Q: The target is the archaeal 50S ribosomal protein L18e: MTSANPLLRYASVMLERAAKEQKAPIWGVASRLLSGPTENRVAINLGRLSRIAAQDGALFVPGKVLGFGSIDKKVVVGAFSFSSSAKSKIESAGGTALTVEQFIKKYPKGSGVKLVK

The starting nanobody, numbered sequentially along its chain, is: QVQLVETGGGLVQTGGSLRLSCKASGRPIEFFTIGWFRQAPGKERDFVAKIFLLLGTTTYADSVKGRFTISRDNASNMVYLLMNNLKPEDTAVYYCAARLGGLNPDVEPEKYDYWGQGTQVTVSS

A: Every structure and effect on binding described here comes from computation, not experiment.

Q: With F31V/L55V/N104L, would you predict a stronger or weaker binder?

A: Much weaker. In the starting binder, F31 in CDR1 rests against target R9, Y10 and V13, L55 in CDR2 grazes target L7, and N104 in CDR3 hydrogen-bonds to target E101. The mutant cannot be placed reliably, and no single change can be blamed.

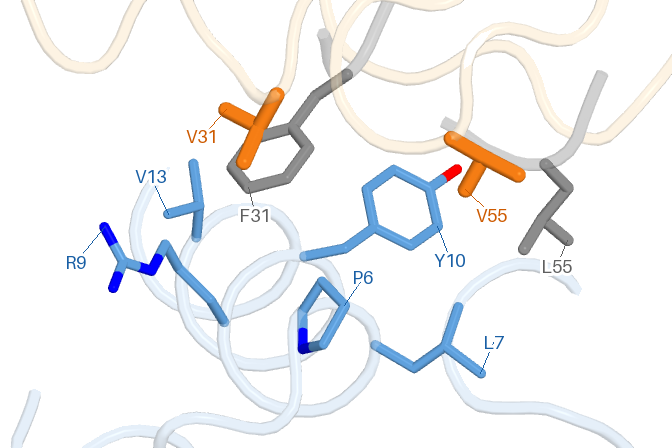
F31V/L55V with target P6, L7, R9, Y10 and V13, showing old side chains in gray, new ones in orange and target residues in blue. The close-ups each come from a single predicted structure, whose polar contacts are dashed; the text follows the consensus of the predictions, so the two can differ.

Q: What is your estimate for L54F/L100I/L103T: does it strengthen, weaken or preserve binding?

A: It weakens it greatly, by this estimate. Binder L54 and L103 originally touch target Y10, while L100 meets target M14 and R17. No dependable pose remains, perhaps because the new shapes fit this helix less well than the leucines do.

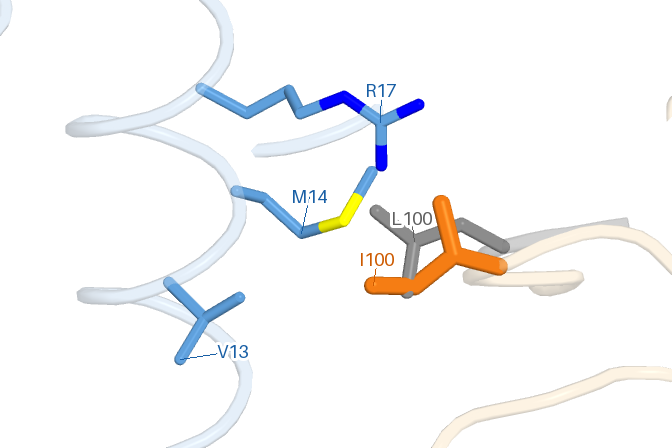
L100I, overlaid on the earlier pose, with target V13, M14 and R17.

Q: Does F31M/N104R reduce the binder's predicted hold?

A: Yes, sharply. The binder gives up its ring beside target R9, Y10 and V13, and its amide beside target E101. Arginine could in principle pair with that glutamate, but no trustworthy pose supports this.

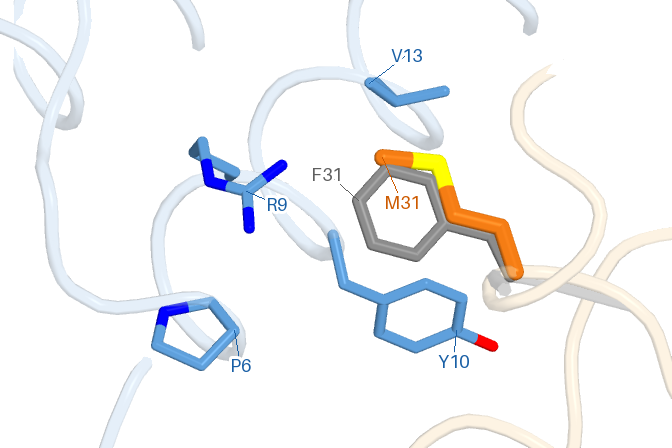
F31M, overlaid on the earlier pose, with target P6, R9, Y10 and V13.

Q: How does G101A fare against the best design so far?

A: Far worse in the prediction, with no clear placement. Binder G101 only brushes target Y10, M14 and E101. There may be no room for a methyl group, or CDR3 may need a backbone shape that glycine adopts most easily.

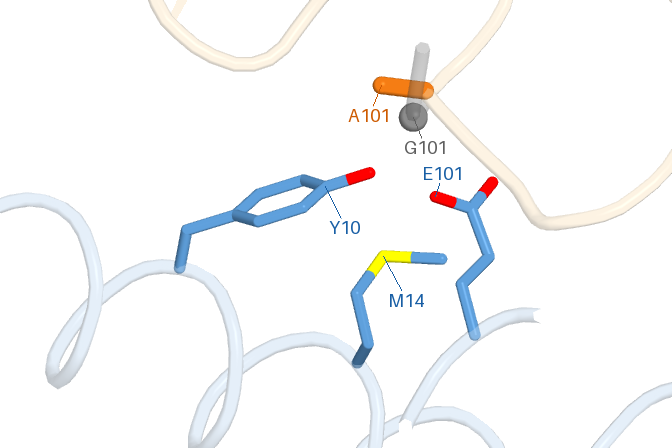
G101A, overlaid on the earlier pose, with target Y10, M14 and E101.

Q: Is binding expected to be better with F31L/R99I/N104S?

A: No, much worse. Binder R99 has no lasting target contact here, whereas F31 meets the target's Y10 helix and N104 bonds to target E101. The mutant's position is uncertain, and the three effects cannot be separated.

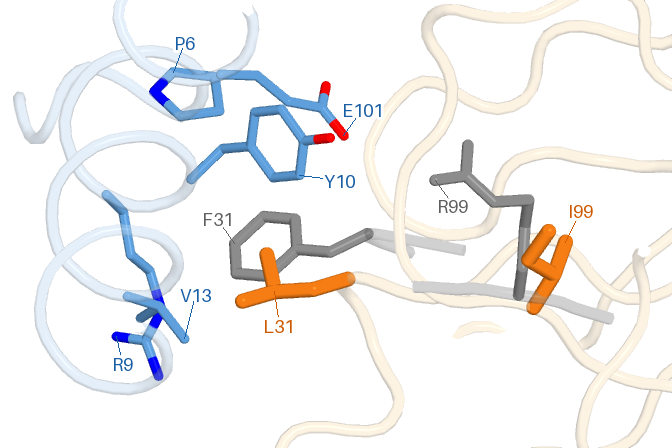
F31L/R99I with target P6, R9, Y10, V13 and E101.

Q: Does F31Y raise, lower or preserve predicted binding?

A: It lowers it. Tyrosine keeps the ring that lies against target R9, Y10 and V13, yet the pose becomes unreliable. The added hydroxyl may be awkward to accommodate there.

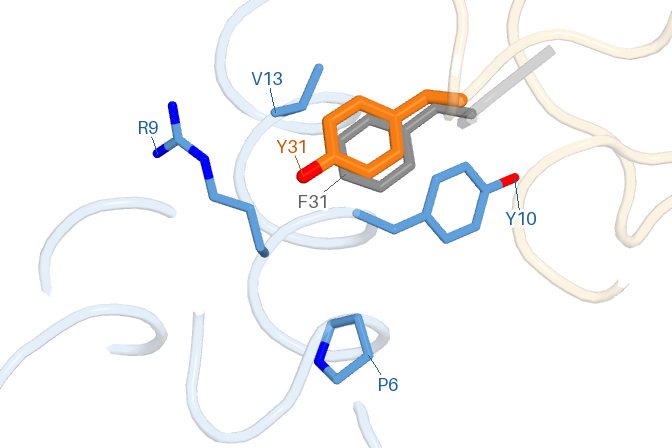
F31Y with target P6, R9, Y10 and V13.

Q: Would you expect F52M/N104D to give a stronger or weaker binder?

A: Far weaker, with no settled pose. Binder F52 loses the ring that meets target Y10, and an acid replaces the amide bonded to target E101. Lost aromatic contact, charge repulsion or both could be responsible.

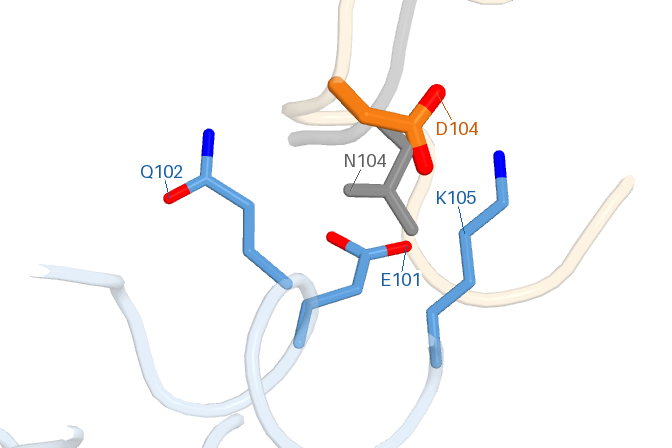
N104D with target E101, Q102 and K105.

Q: By your estimate, does L54V/G101F strengthen, weaken or preserve binding?

A: Predicted binding weakens greatly, so the starting nanobody remains the best design so far. Valine shortens binder L54, which touches target Y10, while phenylalanine adds bulk where even alanine fares poorly. Crowding is plausible, though no reliable structure shows it.

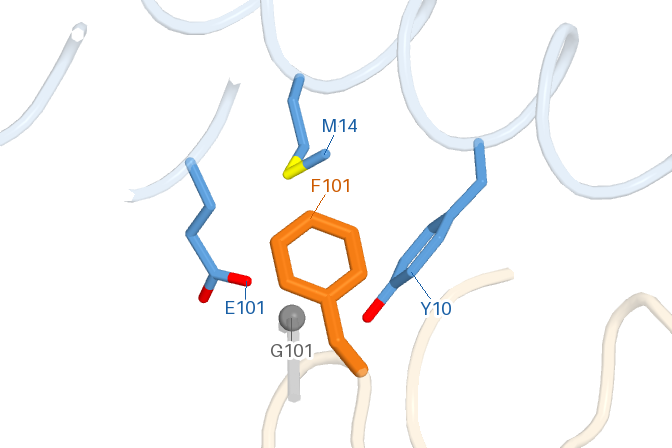
G101F with target Y10, M14 and E101.

Q: Does F32M/N104L/P109D reduce the hold on the target?

A: No, the predicted hold becomes firmer, and all three changes are carried forward. Binder position 104 trades its hydrogen bond to target E101 for leucine contacts with E101 and Q102, probably along their nonpolar stems. Binder positions 32 and 109 have no persistent contact before or after, but they may still contribute.

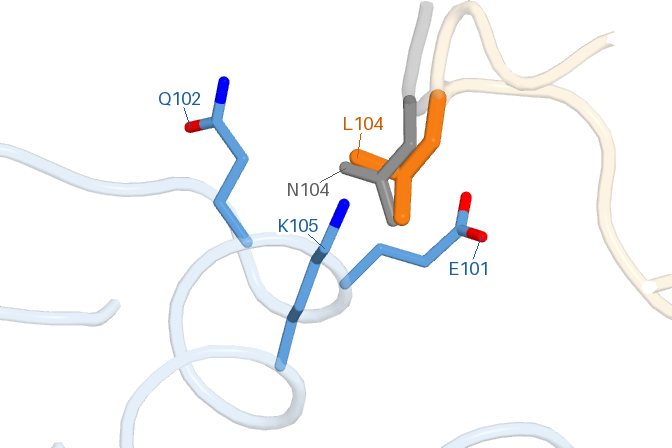
N104L with target E101, Q102 and K105.

Q: How does L103D compare with this new best design so far?

A: It is predicted to fare worse. Binder position 103 keeps its backbone bond to target E101 and gains a hydrogen bond to target T99, while binder G102 adds a backbone bond to E101. However, leucine's contact with target Y10 disappears and the aspartate sits against the like-charged E101, which may outweigh those gains.

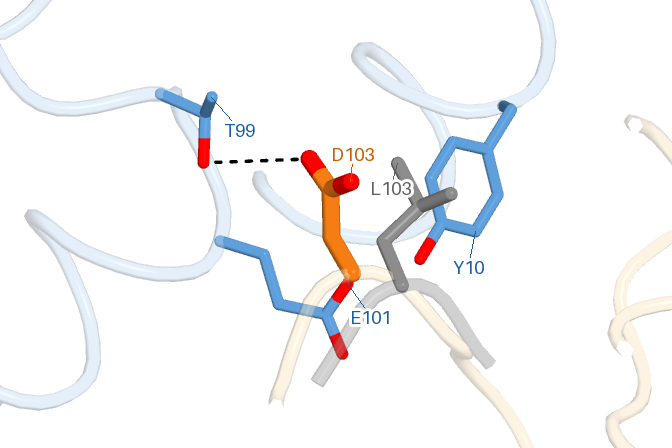
L103D with target Y10, T99 and E101.

Q: Is modelled binding better with F31L alone?

A: No, far worse, and the binder has no convincing placement. Leucine is hydrophobic too, so the patch formed by target R9, Y10 and V13 seems to prefer phenylalanine's flat shape.

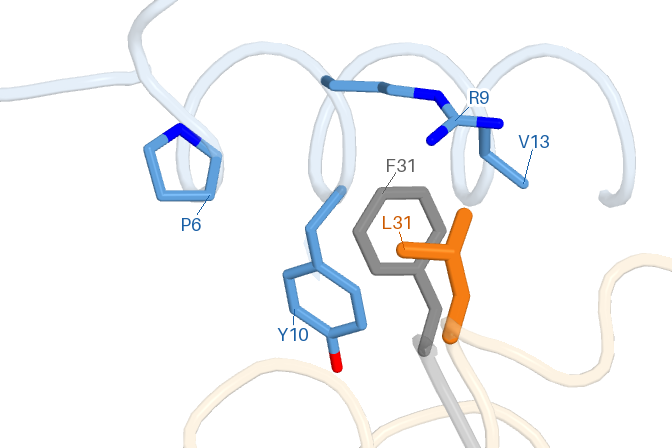
F31L with target P6, R9, Y10 and V13.

Q: Does L103I/L104Y raise, lower or preserve binding?

A: It lowers computed binding. Binder I103 touches target Y10 and E101 but loses the backbone bond to E101. Binder Y104 keeps leucine's partners, reaches target K105 and hydrogen-bonds to the backbone of target E101 and Q102. The lost bond may matter more than these additions, though neither change is isolated.

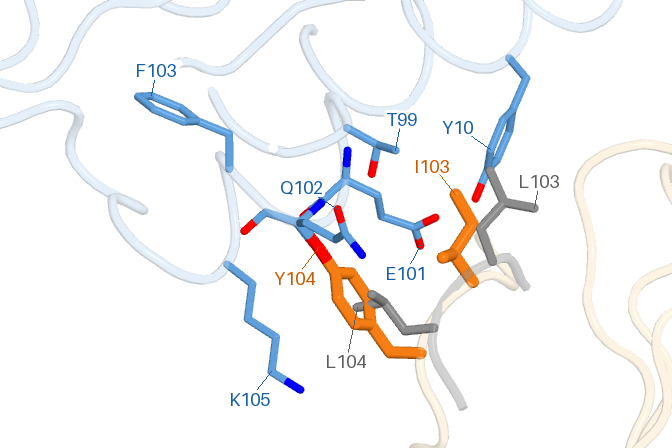
L103I/L104Y with target Y10, T99, E101, Q102 and K105.

Q: With P28I/L103D, would you predict a stronger or weaker binder?

A: Stronger, and both changes are kept. Binder position 28, previously without a steady partner, now reaches target V13. Binder D103 again exchanges target Y10 for a bond to T99, G102 again bonds to target E101, and this time binder R99 forms a salt bridge with E101. Since L103D alone is unfavorable, P28I appears to tip the balance, by itself or together with the aspartate.

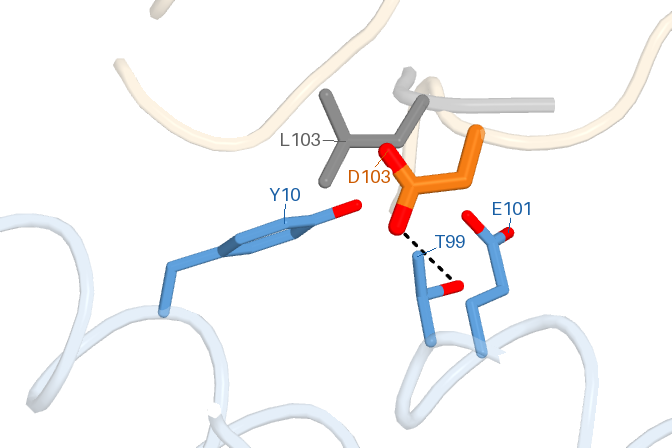
L103D with target Y10, T99 and E101.

Q: What is your estimate of binding with F31W/G101E/G102Y?

A: It is predicted to weaken severely, leaving no credible pose. The changes enlarge binder F31 and replace both glycines, including G102, whose backbone bonds to target Y10 and E101. Added bulk, or another acid near target E101, could disrupt the fit.

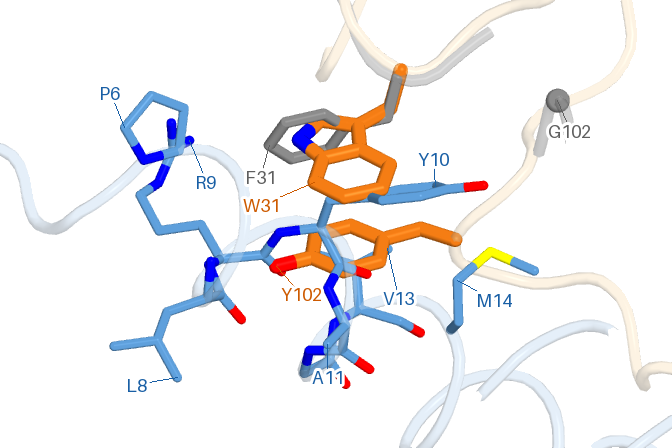
F31W/G102Y, overlaid on the earlier pose, with target residues including R9, Y10, V13 and M14.

Q: Does M32F loosen the predicted hold?

A: No, it tightens it, so this return to the original residue is kept. Neither side chain contacts the target consistently, so the contacts do not explain the gain.

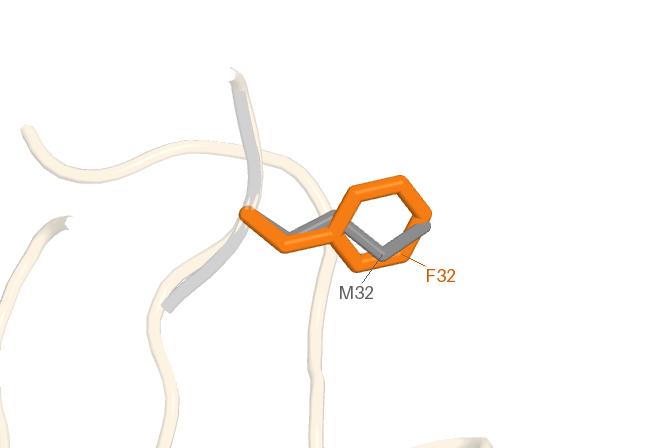
M32F, with no target residue close enough to draw.

Q: How does F52S/D103N fare against the best design so far?

A: Worse, in the prediction. Binder position 52 loses target Y10, while N103 bonds to Y10 instead of target T99 and keeps its backbone bond to E101. Binder R99's salt bridge and G102's bond to Y10 also vanish. These losses may outweigh any relief from removing the acid beside E101.

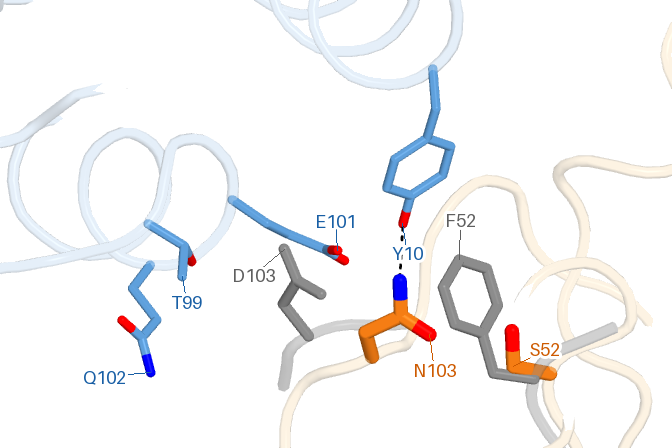
F52S/D103N with target Y10, T99, E101 and Q102.

Q: Is binding expected to be better with F52N?

A: No, far worse. Asparagine hydrogen-bonds to target Y10, where phenylalanine lay against it. A polar bond seems a poor substitute for that broad hydrophobic contact.

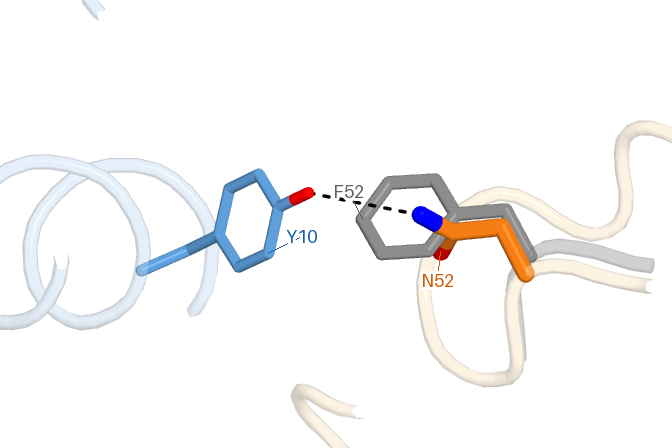
F52N with target Y10.

Q: Which design is best overall?

A: The one carrying P28I/L103D/N104L/P109D. It is predicted to bind far better than the start, with moderate confidence in its modelled interface.

Its sequence is: QVQLVETGGGLVQTGGSLRLSCKASGRIIEFFTIGWFRQAPGKERDFVAKIFLLLGTTTYADSVKGRFTISRDNASNMVYLLMNNLKPEDTAVYYCAARLGGDLPDVEDEKYDYWGQGTQVTVSS

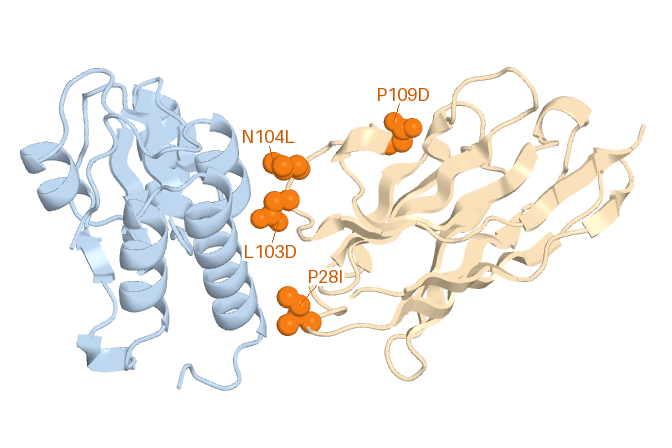
The final complex, with the target pale blue, the binder pale orange and side chains that differ from the start as orange spheres.

Q: What does this target want from a binder?

A: The predictions favor hydrophobic cover for the target helix spanning R9 to R17. Binder F31 meets R9, Y10 and V13, binder F52 and L54 meet Y10, and binder L100 meets V13, M14 and R17. Phenylalanine is preferred at binder positions 31 and 52, and over methionine at 32.

Around target E101, they favor glycine at binder position 101, backbone hydrogen bonds from G102 and D103, and salt bridging from R99, with binder L104 along target E101, Q102 and K105. That leucine gains only alongside other changes, and D103 only with I28. Binder E30 and D106 add salt bridges to target R9 and K105, respectively.

The predictions argue against replacing binder F31, even conservatively, enlarging binder G101, or assuming that a new hydrogen bond will repay lost hydrophobic contact with target Y10.